Residue swaps in a nanobody against an HEPN domain-containing protein

The target is an HEPN domain-containing protein from Alphaproteobacteria.

Target sequence: MAILNPEHLFQQAEQLIVPPAAGPPRQVNIRRAISAAYYGLFHATQIAAADQFVGKTKQGTPLYALGYRSVDHRDLRLLCEEVKKSKLSAKYLPFAPSGSFGANLQAFAFAVLELQEKRHEADYNPMIRVKSLDAQAAIRMARAALTRFEAARTQSQDAFLTLLTLLLFPPR

Starting nanobody, numbered sequentially along the chain: EVKLVESGGGLVQPGGSLRLSCAASGSTVSFFILGWYRQTPGKQRDLVADISSSGGTDYGDSVKGRFTISRDNTKNTVYLQMNSLKPEDTAVYYCYGFDTKFIEYWGQGTQVTVSS

This is the structural model for those sequences.
């Protein structure tokens, strides 16, 4: 079992928008770069959840793979919709360590939501022309969001654990 | 073209208070995070506090309960109220901004010295 490295996905995204020897980058590569940027960030959340609840030393086991695959795009989106809020809904308020997830995780949540929207449009909307600059911005956003996510791991440990718990075990 | 300008630093005795301010010039930038880092010679910049436009805050462990961050979104200004200052708080304090395009900005720094 091969665990995807988020940095390699970001590097893939960057390579996809390097101009070829002749002509501009192809539209398909620009669109795929946006998807790879999002997936790099998404895989980072999968790794963090599996590391927390199964264990980093258990990578390569079926149990780790189960934890890793239990993170899903829809649940991440729904959680980030709450995490970005200044005032949490009654459903999530009991789990917030201090009434909010803090500035790092709010920025992360905002980026996840923006990147999911950009990925969806790049994947499914043939009516828009996606520019190389749009992909560059998406990659920058994904890298910055990962930096914010990792900062919360050390600076906001209770909020970070709460985020991972809610990601795998969303309240009804 | 966007500049973060700190003020309010200086010399203060242990147990004293200071209030730092940072104003952003550049009218069109929306900051998602505004905050403060500090640095002593030979060390990395450490988070002191930050605050998002939604009001979420983070504090460094050594300043929790003593420092309070706030912001005025209409003026793109962030404030740090520093109470119960200790000699260990002596550092250069940098204003930090993180805009809605995920670009980072740093101020020039202001010296805070806590000494008898």

Everything said here about structure and binding is computed, read from a structure prediction model's own scoring of the interface, and none of it has been measured.

Is the D58E mutant, a swap in the binder's CDR2, worth synthesizing if the goal is tighter binding? No, it is predicted to bind worse than the best design so far, which is still the starting design. The swap keeps the negative charge and lengthens the side chain. The model can't settle on how either version docks, so there are no reliable contacts to explain the drop.

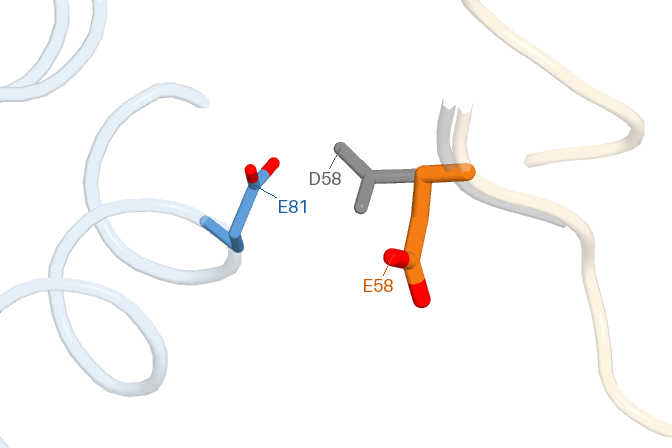
Close-up of D58E, with the old side chain in gray, the new one in orange and target residue E81 in blue. These views use one predicted model apiece and draw its polar contacts as dashes; a bond that most other predictions lack is treated as absent in the text.

Can D50A/D58E/Y96I, two swaps in CDR2 and one in CDR3, be regarded as beneficial for engagement of the target? No, the mutant is predicted to be detrimental, and the starting design remains the best. D50A removes a negative charge and Y96I trades an aromatic ring for an aliphatic chain. Neither version has a trustworthy docked position, and three swaps made together can't be told apart.

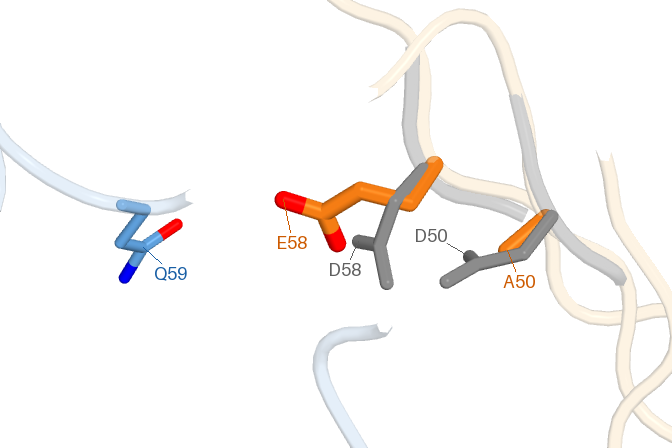
Close-up of D58E and D50A, with target residue Q59 drawn.

After I33L in CDR1, how well does this binder bind? Probably less well than before, so I33 stays. Leucine is as greasy as isoleucine and the same size, but branches differently. That is a subtle change, and with the docking still unresolved on both sides, the contacts offer no reason for the result.

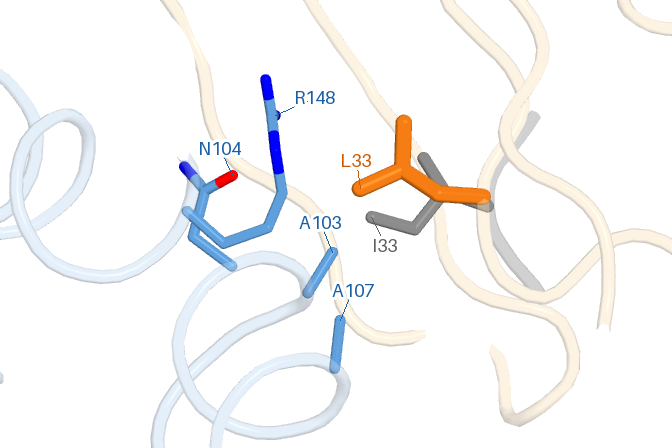
Close-up of I33L, with target residues A103, N104, A107 and R148 drawn.

Is the E104D mutant, a swap in CDR3, worth synthesizing for tighter binding? Probably not, since it is predicted to bind worse, and E104 is kept. The acid is preserved on a shorter side chain. Whether E104 touches the target at all can't be said from poses this uncertain.

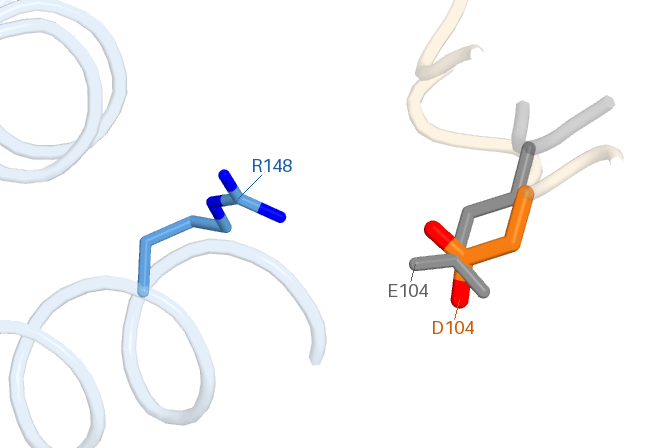
Close-up of E104D, with target residue R148 drawn.

Can E104T, at the same CDR3 position, be regarded as beneficial? No, it too is predicted to be detrimental, and the best design so far doesn't change. Here the charge goes altogether, replaced by a small polar side chain. The cause stays open, because again no dependable contact is seen before or after.

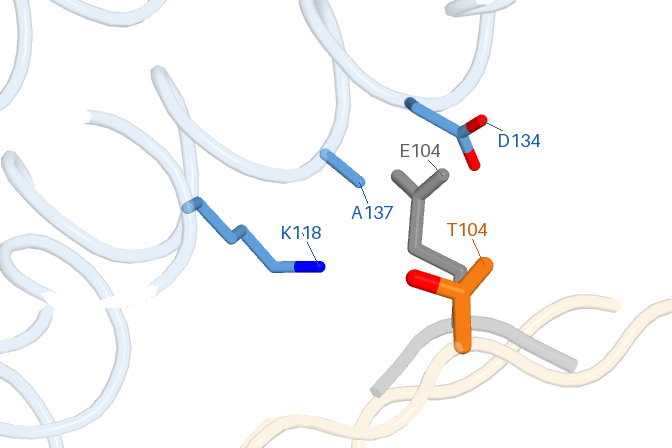
Close-up of E104T, with target residues K118, D134 and A137 drawn.

After F32W in CDR1, how well does this binder bind? Less well than before, by the model's estimate, so F32 stays. Tryptophan is also aromatic, but bulkier. The model gives no firm placement for either ring, so a clash or a lost contact would be guesswork.

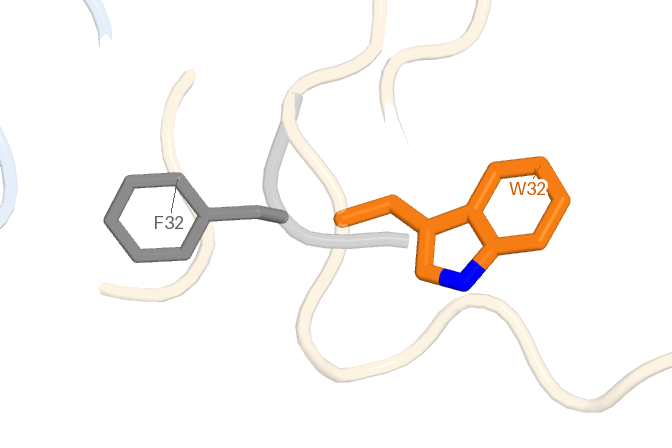
Close-up of F32W, with no target residue close enough to be drawn.

Is the D58N mutant, back in CDR2, worth making for tighter binding? No, it is expected to bind worse, and D58 is retained. Asparagine is nearly the same size as aspartate but carries no charge. Losing that charge may matter, though the unsettled docking can't confirm it.

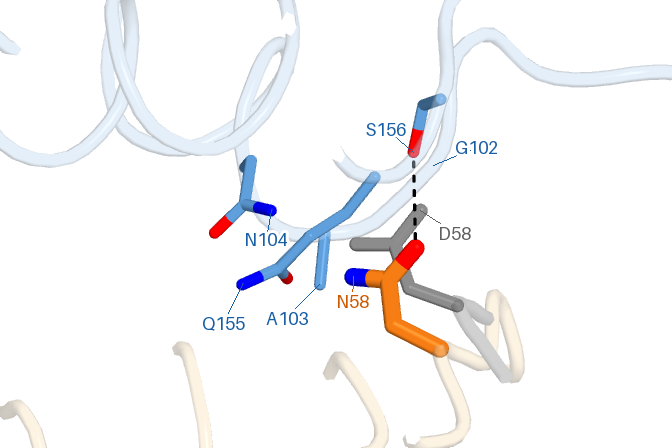
Close-up of D58N, with target residues G102, A103, N104, Q155 and S156 drawn.

Can G56W in CDR2 be regarded as beneficial for engagement of the target? No, the prediction is that it is detrimental, and G56 stays. The swap puts the largest side chain where there was none. Such bulk could easily be hard to fit, but neither version shows contacts that would prove it.

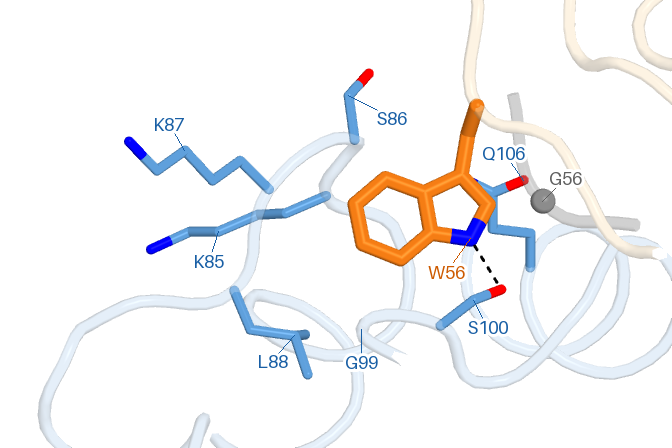
Close-up of G56W, with target residues K85, S86, K87, L88, G99, S100 and Q106 drawn.

After F102L in CDR3, how well does this binder bind? Probably less well than before, and the starting design is still the one to beat. Leucine remains greasy but is smaller and has no aromatic ring. With no reliable pose for either version, the loss of the ring is only a possible reason.

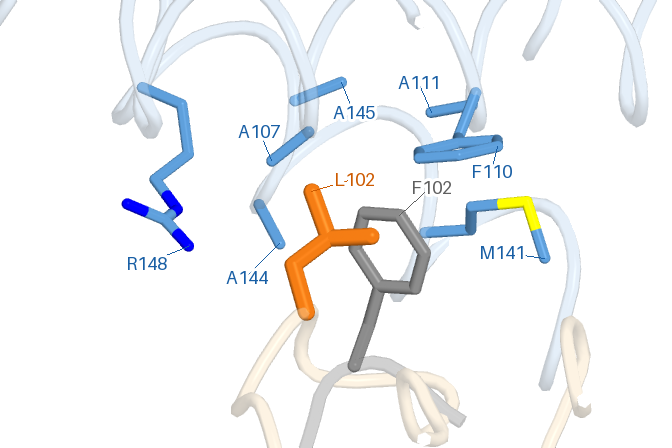
Close-up of F102L, with target residues A107, F110, A111, M141, A144, A145 and R148 drawn.

Is the F31I/S54A/D58E mutant, with one swap in CDR1 and two in CDR2, worth synthesizing for tighter binding? Yes, likely: it is predicted to bind far better, and all three swaps are carried forward. The model now docks the binder with some confidence. E58 packs against the target's A103 and N104, and its side chain hydrogen-bonds to their backbone and to S156. A54 rests on S86, while I31 has no lasting contact. Glutamate's extra length may help it reach these partners, but D58E alone was predicted to be worse, so the gain belongs to the three together.

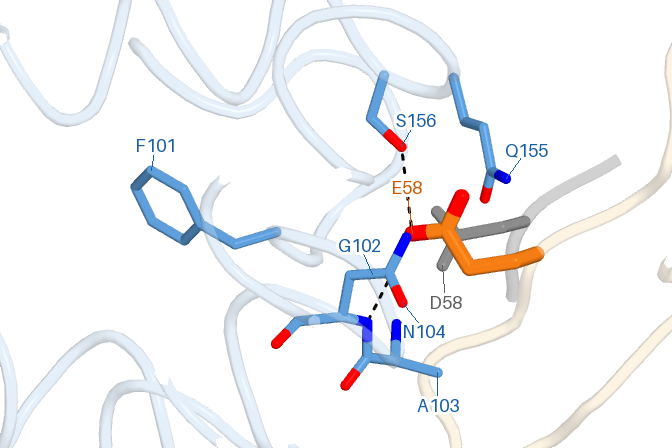
Close-up of D58E, with target residues F101, G102, A103, N104, Q155 and S156 drawn.

Can F102W in CDR3 be regarded as beneficial, now that the best design so far carries I31, A54 and E58? No, it is predicted to be detrimental, and F102 stays. F102 sits against the target's F110, A111, M141 and A144, and its backbone hydrogen-bonds to R140. W102 keeps all of this and adds A107, but the neighboring T100 loses its contact with F110. The larger ring may fit only at its neighbor's expense.

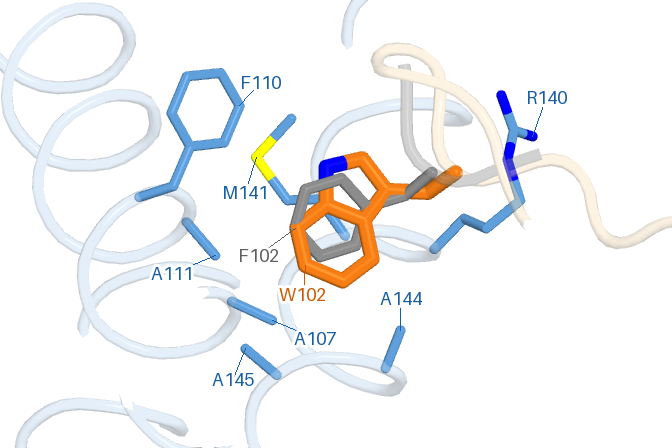
Close-up of F102W, with target residues A107, F110, A111, R140, M141, A144 and A145 drawn.

After I33V/S53D/A54S, one swap in CDR1 and two in CDR2, how well does this binder bind? Far less well than before, according to the model, so none of the three is kept. Before, I33 packed against the target's R148 and A54 against S86, while S53 had no steady partner. Now the docking is no longer reliable. V33 is smaller and S54 more polar, which may weaken those two contacts, but the swaps can't be separated.

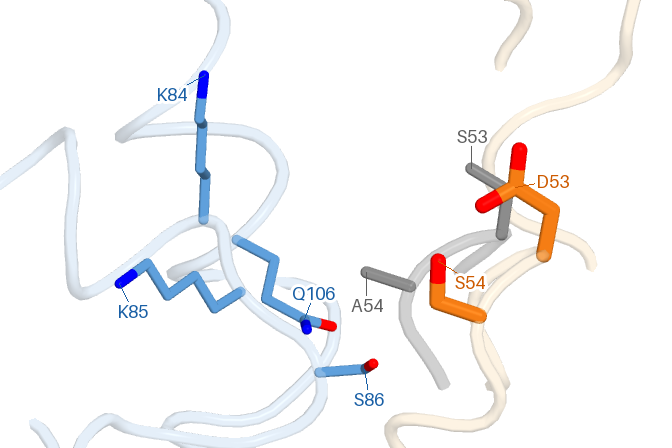
Close-up of A54S and S53D, with target residues K84, K85, S86 and Q106 drawn.

Is the G56S mutant, a single CDR2 swap, worth synthesizing for tighter binding? No, it is predicted to bind far worse, and G56 is kept. The backbone of G56 hydrogen-bonds to the target's Q106, and with serine the model loses its confident docking. Even a small side chain may be too much at this spot.

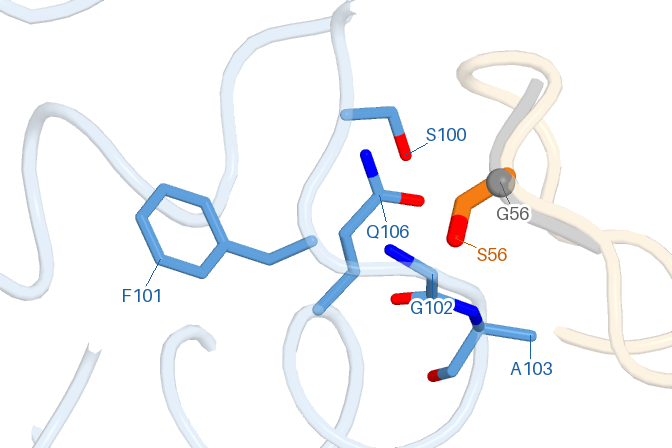
Close-up of G56S, with target residues S100, F101, G102, A103 and Q106 drawn.

Can A54H/K101D/F102M, one swap in CDR2 and two in CDR3, be regarded as beneficial? No, the mutant is predicted to be strongly detrimental, and the best design so far is unchanged. It gives up A54's contact with S86, F102's packing on F110, A111, M141 and A144, and the backbone hydrogen bonds from K101 and F102 to R140. Methionine is greasy but lacks phenylalanine's flat ring, which may count against it. Which swap does the most harm is unknown.

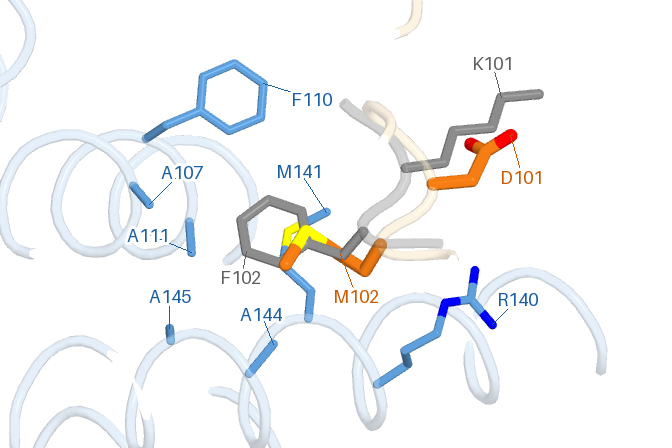
Close-up of F102M and K101D, with target residues A107, F110, A111, R140, M141, A144 and A145 drawn.

After G56I in CDR2, how well does this binder bind? Probably far less well than before, so the glycine stays. The backbone hydrogen bond from G56 to the target's Q106 is no longer reliably seen, nor is the rest of the docking. Isoleucine is greasy where serine is polar, so the shared problem may be having a side chain here at all.

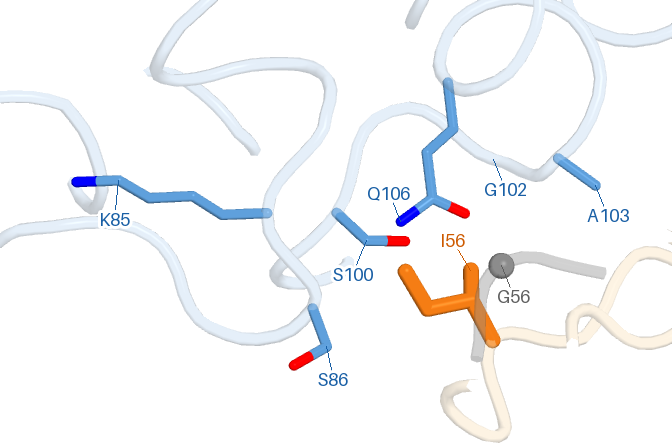
Close-up of G56I, with target residues K85, S86, S100, G102, A103 and Q106 drawn.

Is the S30K mutant, a swap in CDR1, worth synthesizing for tighter binding? Yes, likely: it is predicted to bind better, and K30 joins the best design so far. Neither S30 nor K30 holds a steady contact with the target. The one recorded gain is elsewhere, where F98 in CDR3 now packs on A107. How a new positive charge at position 30 would bring that about is not clear from the contacts.

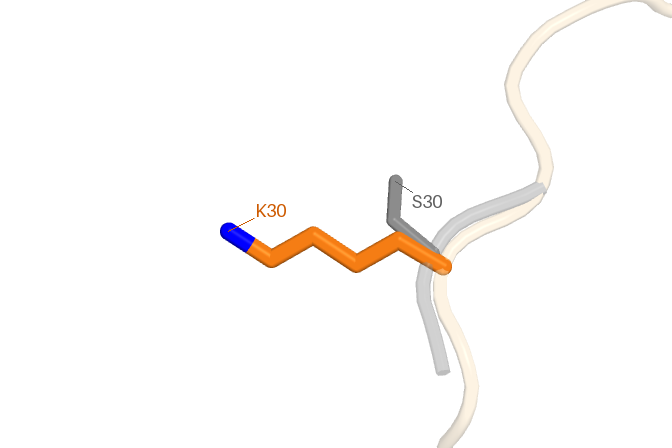
Close-up of S30K, with no target residue close enough to be drawn.

Can I51Y/S52F/E58H, three swaps in CDR2, be regarded as beneficial for engagement of the target? No, they are predicted to be strongly detrimental together, and none is kept. S52 packs on A103 and hydrogen-bonds to Q106, E58 packs on A103 and N104 and hydrogen-bonds to S156, and I51 makes only slight contact with A103. None of this survives with confidence. Phenylalanine can't replace serine's side-chain hydrogen bonding, which may be part of the loss.

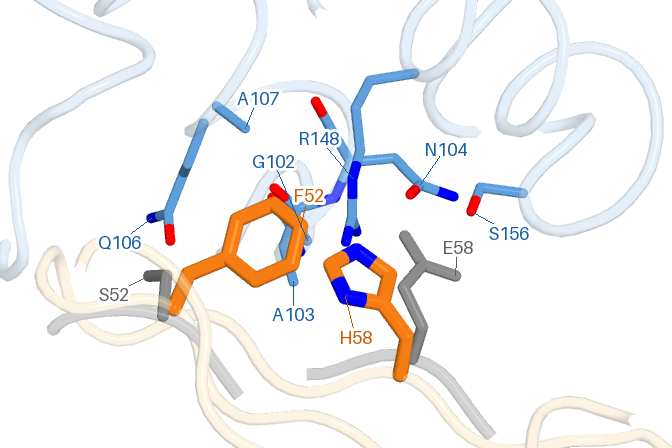
Close-up of E58H and S52F, with target residues G102, A103, N104, Q106, A107, R148 and S156 drawn.

After A54R/G56S/F102Y, two swaps in CDR2 and one in CDR3, how well does this binder bind? Far less well than before, the model predicts, and all three are dropped. The contacts of A54 with S86, of G56's backbone with Q106, and of F102 with F110, A111, M141 and A144 are all lost from view. G56S alone was already predicted to be far worse, so it may account for much of this, leaving A54R and F102Y unjudged.

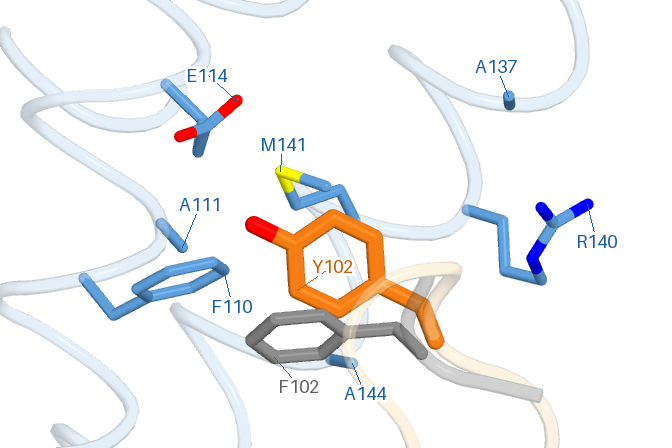
Close-up of F102Y, with target residues F110, A111, E114, A137, R140, M141 and A144 drawn.

Which design comes out best overall? It is the one carrying S30K, F31I, S54A and D58E, predicted to bind far better than the start, with a docked pose of moderate confidence.

Best design: EVKLVESGGGLVQPGGSLRLSCAASGSTVKIFILGWYRQTPGKQRDLVADISSAGGTEYGDSVKGRFTISRDNTKNTVYLQMNSLKPEDTAVYYCYGFDTKFIEYWGQGTQVTVSS

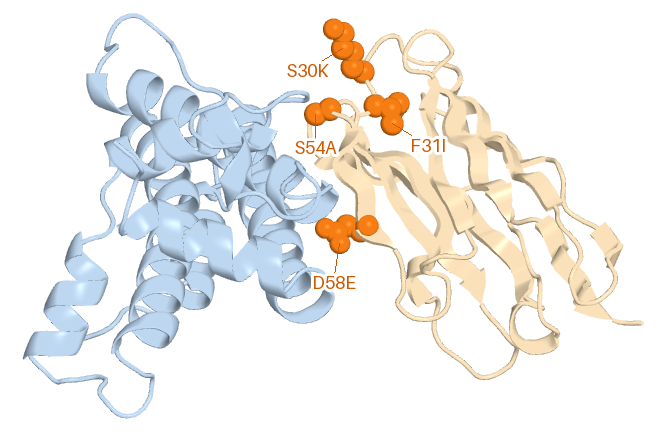
The whole final complex, with the target in pale blue, the binder in pale orange and the side chains that differ from the start as orange spheres.

What does this target want from a binder? The predictions favor a greasy CDR3 tip, with F102 against F110, A111, M141 and A144. Leucine and tryptophan were each predicted to be worse there on their own, and methionine and tyrosine failed only in company. F98 and T100 add packing on A107, R148 and F110, and the backbone of K101 hydrogen-bonds to R140.

In CDR1, F32 and I33 pack around A107, and F32W and I33L were each predicted to be worse, though before any pose was reliable. In CDR2, D50 forms a salt bridge with R148, which favors an acid there; D50A was tried only alongside other swaps. S52, small and polar, suits A103 and Q106. Glutamate at 58 reaches A103, N104 and S156, but it helped only together with F31I and S54A. A small residue at 54 fits beside S86, though its replacements were never tested alone.

The clearest thing to avoid is a side chain at position 56: tryptophan, serine and isoleucine were each predicted to weaken binding. K30 is favored without a contact to explain it.